Interviewer: The target is a DNA-binding protein from Pseudomonadota, possibly just one domain: MSAKKDDSLDLCSIKTFAEMSGVSVEEAINWADSGAIPSMKLADFRMVNLARLRDDLLKGKTEFQPGDYSHV

The starting binder is a nanobody: QVQLQESGGGLVQPGGSLRLSCAASGFTISKLIMNWVRQAPEKGLEWVSAIFSPEGTVYYKDSVKGRFTVSRDNAKNTLYLQMNSLKPEDAAQYYCAKPAPGGGRMSFYRGQGTQVTVSS

Predicted complex (target, then binder):
């Protein structure tokens, strides 16, 4: 029996996140590099964890500061 | 350039209703994550709801769920917040907001806000 599938809208590229935020790709990269947004790097791809971002908004997070999200 | 202008605030009795508007220019609201946030005197900014694009799914803070409704009119580039069953704790300056850079952080760019006052 398979596990519950992830929503495909729960993960997006850094470029897509920049578009959804109305900022430059450079700024979105800076957010990912600093840990201001929840992200990961897979080989040559930078991905934003929208599901985690959304969950943290729902928990009342209103400031997204460098270091808020660790990366491995 | 990006501009946001909130309107529709006012004084209402507990249990009353208000509809807030947020007119946007310099960008297309249907392409962005748009938020409603509020701030009561001497308190920090409180997130209320967000509409995610392009699908238009809306998320609400638990304390307003079922009472507040977010919508947008893409032809007018305008975001709305319908507030029903208003409570004294809802009194605040209300802002619509988009993600924006701020000193290395992701923060909220917002307009001047519109005041909602709930008095008994």
């Amino acid at each position: 029996m398979s596990a519950k599938k992830d929503d495909s809208l729960d993960l997006c590229s850094i470029k897509t996140f920049a578009e959804m935020s109305g900022v430059s790709v450079e700024e979105a990269i800076n957010w990912a590099d600093s840990g201001a947004i929840p992200s990961m790097k897979l080989a040559d791809f930078r991905m934003v964890n929208l599901a985690r971002l959304r969950d943290d908004l729902l928990k009342g997070k209103t400031e997204f500061q460098p270091g808020d999200y660790s990366h491995v | 350039q990006v501009q946001l202008q909130e309107s529709g605030g006012g004084l209402v009795q507990p249990g009353g209703s208000l509809r807030l508007s947020c007119a946007a220019s310099g960008f297309t609201i249907s392409k962005l994550i748009m938020n409603w946030v509020r701030q009561a005197p001497e308190k920090g900014l409180e997130w209320v709801s967000a509409i995610f694009s392009p699908e238009g799914t809306v998320y609400y803070k638990d304390s307003v769920k079922g009472r507040f409704t977010v919508s947008r009119d893409n032809a007018k580039n305008t975001l709305y917040l319908q507030m029903n069953s208003l409570k004294p704790e809802d009194a605040a300056q209300y802002y619509c907001a988009k993600p924006a850079p701020g000193g290395g952080r992701m923060s909220f760019y917002r307009g001047q806000g519109t005041q909602v006052t709930v008095s008994s």

Where do they meet?

Designer: With each chain numbered sequentially, not by an antibody scheme, the binder's CDR1 loop lies against target M20 and G22. CDR2 and framework W47 cover target R54, L57 and L58, while CDR3 sets M106 among target F17, W31, I37 and F64. All structures and outcomes here are computed rather than measured, so real binding may differ.

Interviewer: The first trial pairs L32→F with F108→W. What happens?

Designer: Binder L32 rests on target M20 and G22, and F108 on target T62. The pair is predicted to destabilize the complex greatly. F32 keeps the same partners, while W108 meets target F64 and hydrogen-bonds to the T62 backbone. Nearby contacts shift too, without clearly explaining the loss.

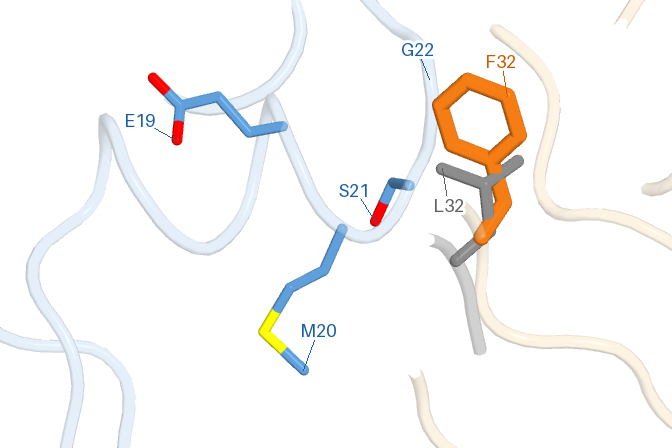
L32→F beside target M20 and G22, with the old side chain gray, the new one orange and target residues blue. In every panel, a dashed line is a polar contact in that particular model; the text goes by what most predictions agree on, which may be fewer bonds.

Interviewer: What about P99→S in the starting design?

Designer: The proline sits against target S21. With serine, the modelled interaction is essentially unchanged. S99 only grazes target S21, V23 and W31, but binder R105 and S107 gain hydrogen bonds to target Q65 and E63, which may compensate. Proline stays.

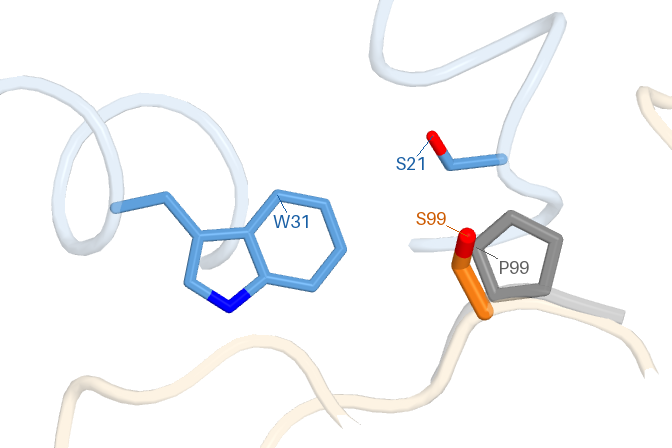
P99→S near target S21 and W31.

Interviewer: And G104→Y with F108→R?

Designer: Binder G104 skims target W31, S34, A36 and P66, and F108 leans on target T62. The modelled interaction gets far weaker, with no reliable placement of the binder. The loop may need glycine's small size or flexibility, though either substitution could be responsible.

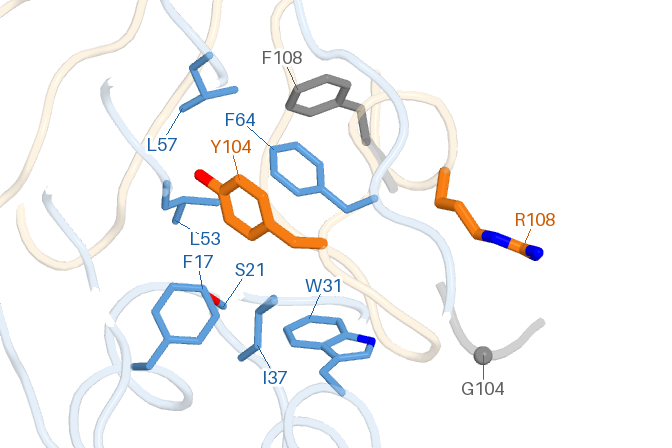
G104→Y and F108→R laid onto the earlier design's pose, with target W31, L57 and F64.

Interviewer: How does F108→N do alone?

Designer: It removes the ring lying on target T62, and predicted stability stays about level. Asparagine hardly reaches T62, while binder F52 picks up target L53. The ring's contact seems dispensable, but the starting design stands.

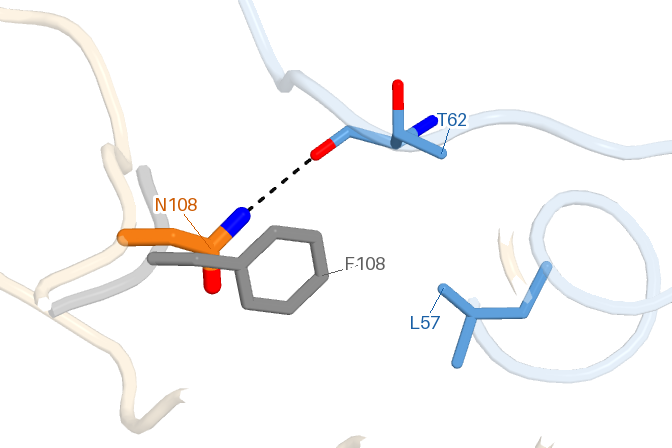
F108→N beside target L57 and T62.

Interviewer: What does P101→M do?

Designer: This proline lies against target V23 and E27. Methionine is predicted to destabilize the complex severely, leaving the binding arrangement uncertain. Perhaps a flexible side chain gives up proline's restraint on the loop without supplying a useful fit in return.

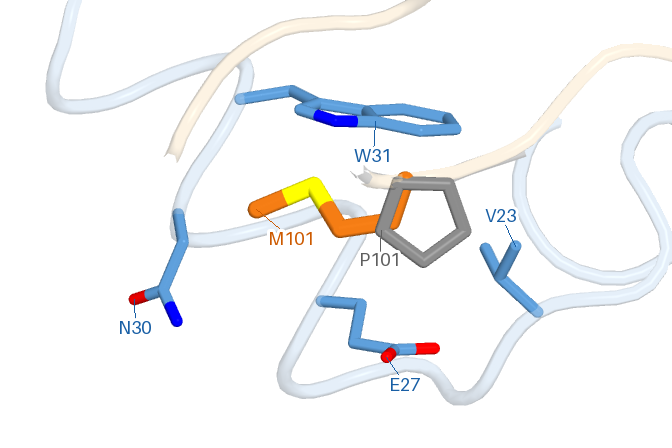
P101→M with target V23, E27, N30 and W31.

Interviewer: And S53→A together with P101→Y?

Designer: Binder S53 just brushes target M20, and P101 again starts on target V23 and E27. The modelled interaction gets stronger, making this the best design so far, and both substitutions carry forward. A53 remains marginal, whereas Y101 lies along target E27, N30 and W31 and hydrogen-bonds to N30. A ring with a polar tip plausibly suits this partly aromatic, partly polar patch, although alanine's share cannot be separated.

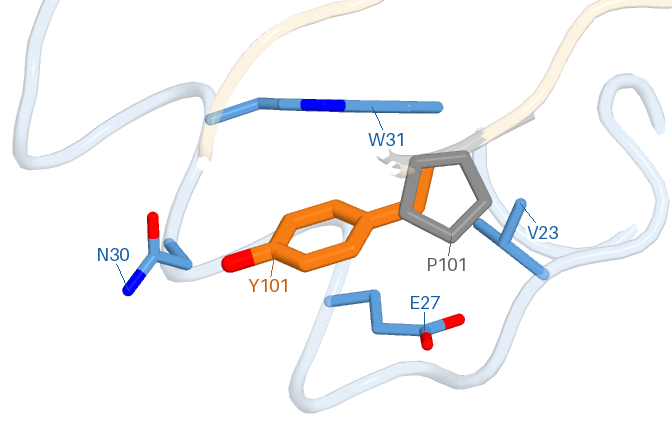
P101→Y with target V23, E27, N30 and W31.

Interviewer: On that background, what comes of F108→L?

Designer: The phenylalanine still contacts target T62. Leucine makes the modelled interaction much weaker, and no dependable pose emerges. Since asparagine is tolerated in the starting design, losing the ring is not a sufficient explanation, and the contacts offer no other.

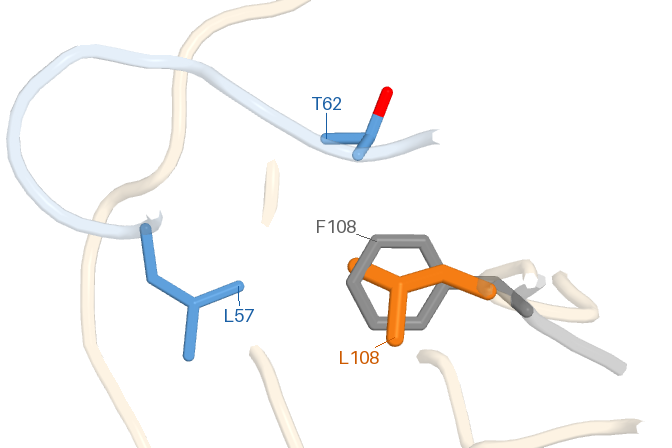
F108→L beside target L57 and T62.

Interviewer: What about Y101→N with M106→K?

Designer: Binder Y101 covers target E27, N30 and W31. Binder M106 nestles among target F17, W31, I37 and F64, its backbone hydrogen-bonded to that of F64. A large destabilization is predicted, with the binder's position unresolved. Burying lysine's charge among nonpolar residues is probably costly, but the tyrosine ring disappears at the same time.

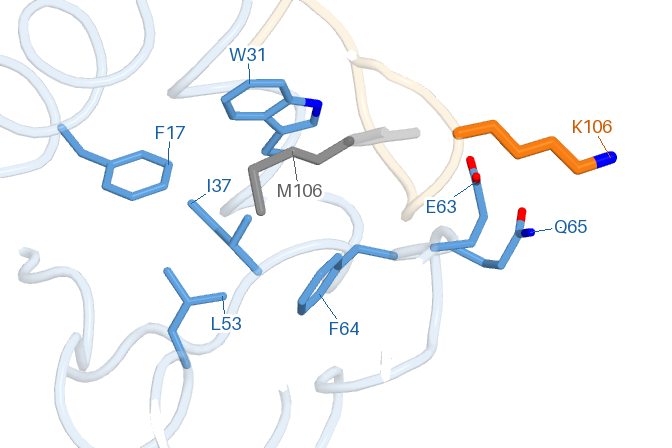
M106→K laid onto the earlier design's pose, among target F17, W31, I37 and F64.

Interviewer: How does A100→N fare?

Designer: The alanine makes only glancing contact with target W31. Asparagine is predicted to destabilize the complex sharply, and its contacts cannot be assigned with confidence. There may be little room here for a larger, polar group.

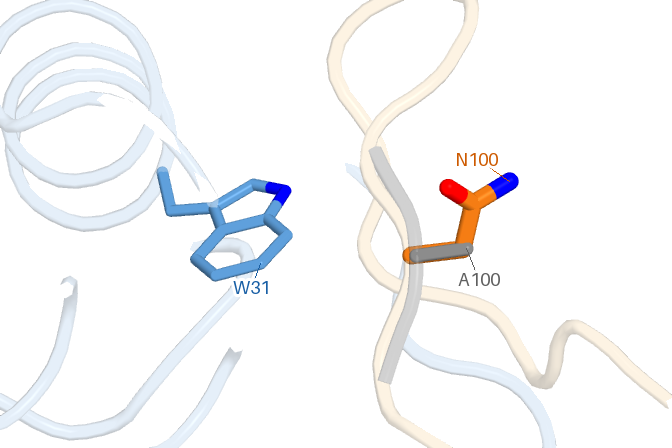
A100→N next to target W31.

Interviewer: And G102→D?

Designer: This CDR3 glycine has no consistent partner on the target. Aspartate is predicted to stabilize the complex, so it joins the best design so far. It has no consistent partner either, so contacts do not explain the gain. Loop shape or longer-range electrostatics might contribute.

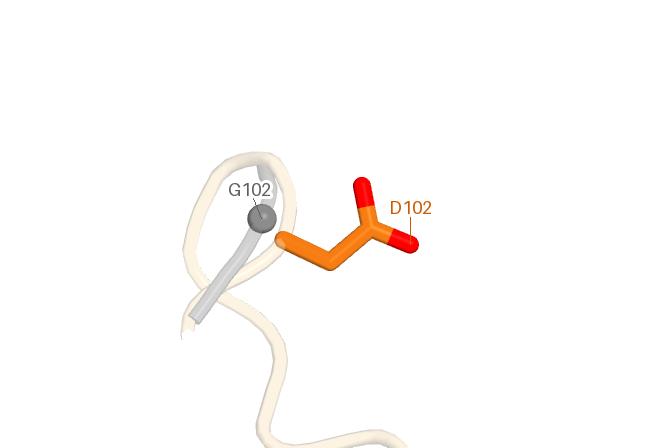
G102→D, with no target residue close enough to be drawn.

Interviewer: What happens with F52→W and Y101→P?

Designer: Binder F52 rests on target R54, and Y101 spans target E27, N30 and W31. The modelled interaction gets weaker. W52 adds target L50 and L53, while P101 keeps E27 and W31 but loses N30 and its hydrogen bond. That loss may outweigh the extra packing, or tryptophan may itself fit poorly.

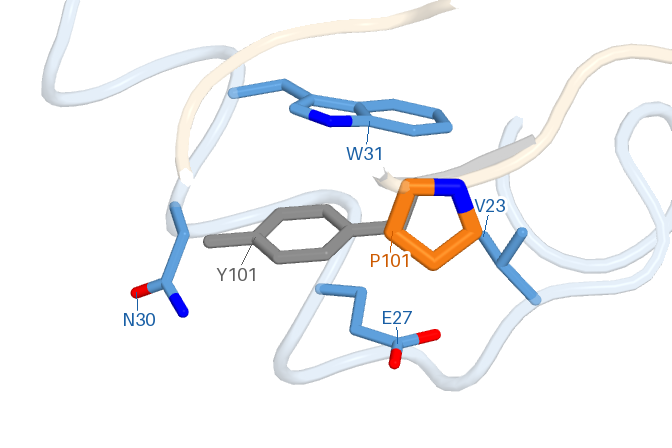
Y101→P with target V23, E27, N30 and W31.

Interviewer: And Y101→K with F108→H?

Designer: The tyrosine starts on that same patch, and the phenylalanine on target T62. Together the substitutions weaken the modelled interaction greatly. K101 retains only target E27, and H108 scarcely reaches target T62 and E63. Binder K98 loses its hydrogen bond to the target S21 backbone, though binder S107 gains one to E63. A positive charge near E27 apparently cannot offset the combined losses.

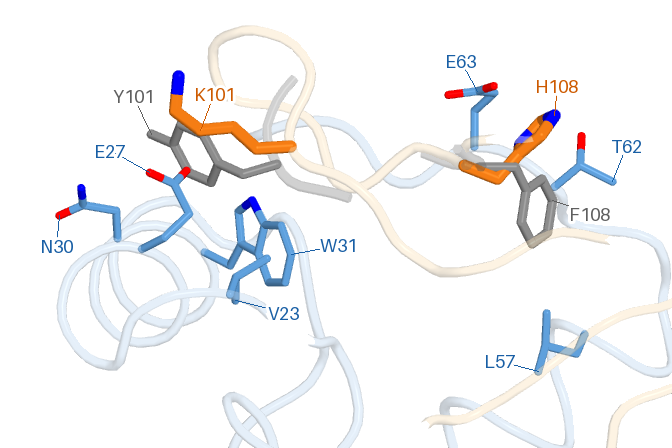
Y101→K and F108→H with target E27, N30, W31, T62 and E63.

Interviewer: What about A53→F with P99→Y?

Designer: Binder A53 barely reaches target M20, and P99 sits on target S21. This pair is predicted to stabilize the complex, and both enter the best design so far. F53 now presses against M20, and Y99 keeps S21 while reaching target F17 and L53. Binder Y101 loses its hydrogen bond to target N30, so that bond seems inessential. The rings probably cover nonpolar surface that the smaller residues leave open, but neither can be credited alone.

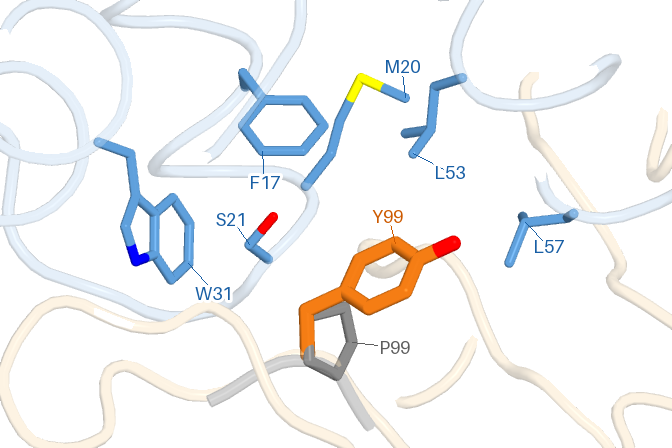
P99→Y among target F17, M20, S21 and L53.

Interviewer: From there, what do Y101→P and M106→L do?

Designer: Binder Y101 still lies on target E27, N30 and W31, with M106 in the pocket of target F17, W31, I37 and F64. The result is a weaker modelled interaction. Leucine preserves methionine's partners and backbone hydrogen bond, whereas proline again loses N30. That suggests tyrosine's coverage matters, although branched leucine could also fit less well.

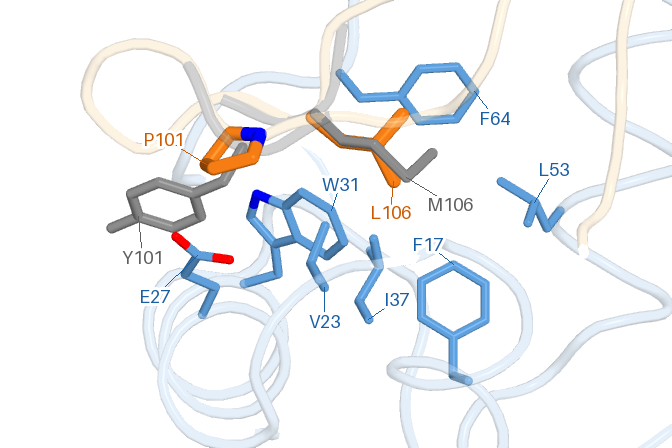
M106→L and Y101→P with target F17, E27, W31, I37 and F64.

Interviewer: How about I33→V with F53→I?

Designer: Both original residues contact target M20, and I33 also forms a backbone-to-backbone hydrogen bond with it. The substitutions are predicted to destabilize the complex heavily, and no trustworthy arrangement is found. Shrinking both side chains may loosen the packing around M20, though their separate effects are unknown.

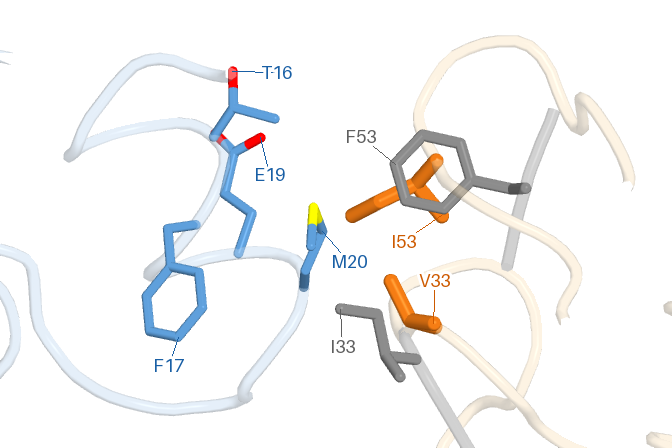
I33→V and F53→I near target F17, E19 and M20.

Interviewer: And L32→Q with A100→G?

Designer: Binder L32 now lies across target M20, S21 and G22, and A100 lightly touches target V23 and W31. The modelled interaction becomes far weaker, without a settled pose. Glutamine may spoil nonpolar packing, glycine may make CDR3 too mobile, or both.

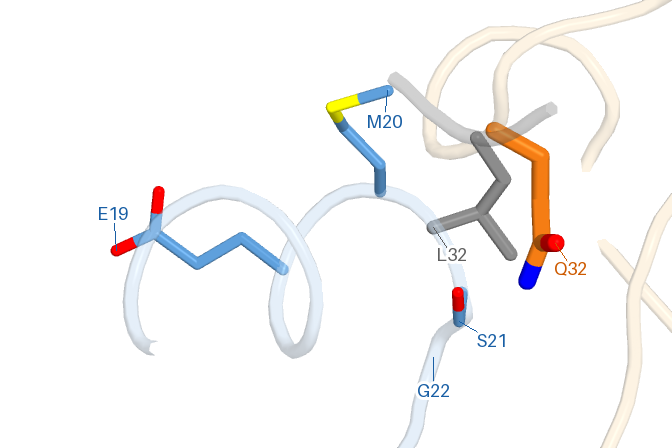
L32→Q beside target M20, S21 and G22.

Interviewer: What does M106→R do by itself?

Designer: Methionine occupies the pocket lined by target F17, W31, I37 and F64. Arginine is predicted to destabilize the complex greatly, and the binder cannot be placed reliably. The likely reason is that this greasy pocket accommodates charge poorly, which also fits the lysine trial.

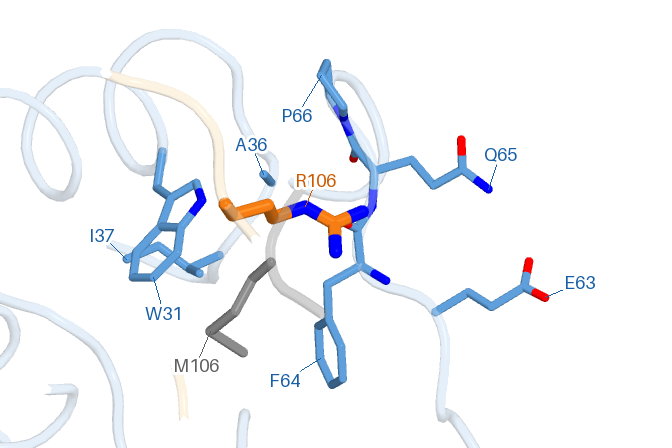
M106→R laid onto the earlier design's pose, near target W31, I37 and F64.

Interviewer: And L32→F by itself?

Designer: Leucine covers target M20, S21 and G22. With phenylalanine, the modelled interaction gets weaker. The ring keeps M20 and G22 but loses S21, while binder Y59 gains a hydrogen bond to target S8. Leucine probably follows this helix end more closely than a flat ring does.

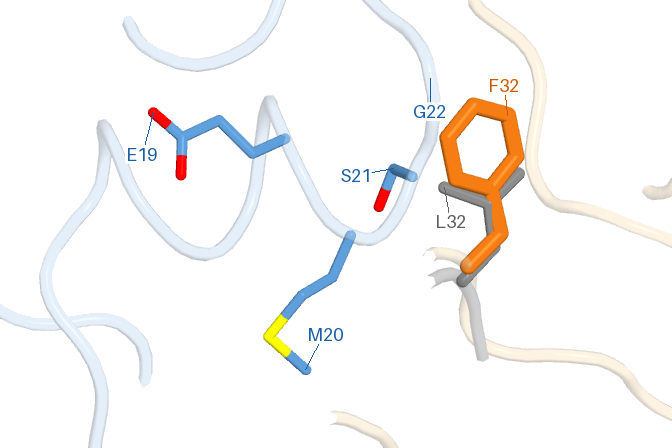
L32→F beside target E19, M20, S21 and G22.

Interviewer: Which design comes out best overall?

Designer: The one carrying S53→F, P99→Y, P101→Y and G102→D relative to the start. Its modelled interaction is far stronger, and its interface is confidently predicted. Its sequence is: QVQLQESGGGLVQPGGSLRLSCAASGFTISKLIMNWVRQAPEKGLEWVSAIFFPEGTVYYKDSVKGRFTVSRDNAKNTLYLQMNSLKPEDAAQYYCAKYAYDGGRMSFYRGQGTQVTVSS

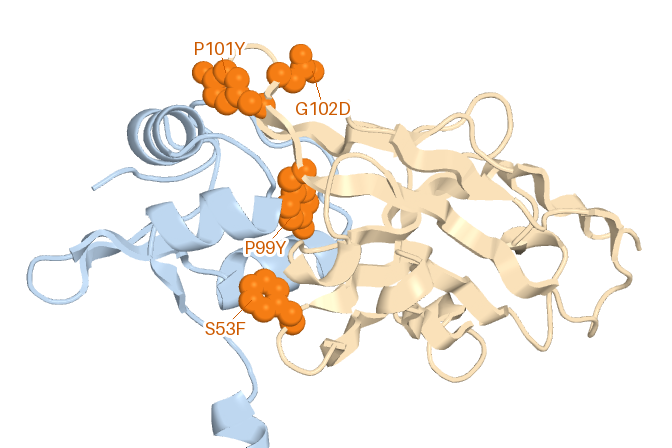
The whole final complex, with the target pale blue, the binder pale orange and side chains that differ from the start as orange spheres.

Interviewer: So what does this target want from a binder?

Designer: The predictions favor nonpolar packing anchored by hydrogen bonds to the target's backbone, from binder I33, K98 and M106 to target M20, S21 and F64 respectively. In CDR3, they favor methionine at 106 for the hydrophobic pocket, tyrosine at 99 toward target F17 and L53, and tyrosine at 101 across target E27, N30 and W31. Binder L32, I33 and F53 surround target M20, while binder W47, F52 and Y59 cover the helix bearing target R54, L57 and L58. Support for the new aromatic residues comes from paired substitutions, whereas binder D102 is favored on its own, despite lacking a steady contact.

Interviewer: And what should a binder avoid?

Designer: The predictions disfavor positive charge at 106, phenylalanine at 32, asparagine at 100 and methionine at 101. Paired trials also caution against shrinking I33 and F53 together or enlarging G104. Position 108 follows no simple rule, tolerating asparagine but not leucine, so the predictions favor leaving its phenylalanine in place.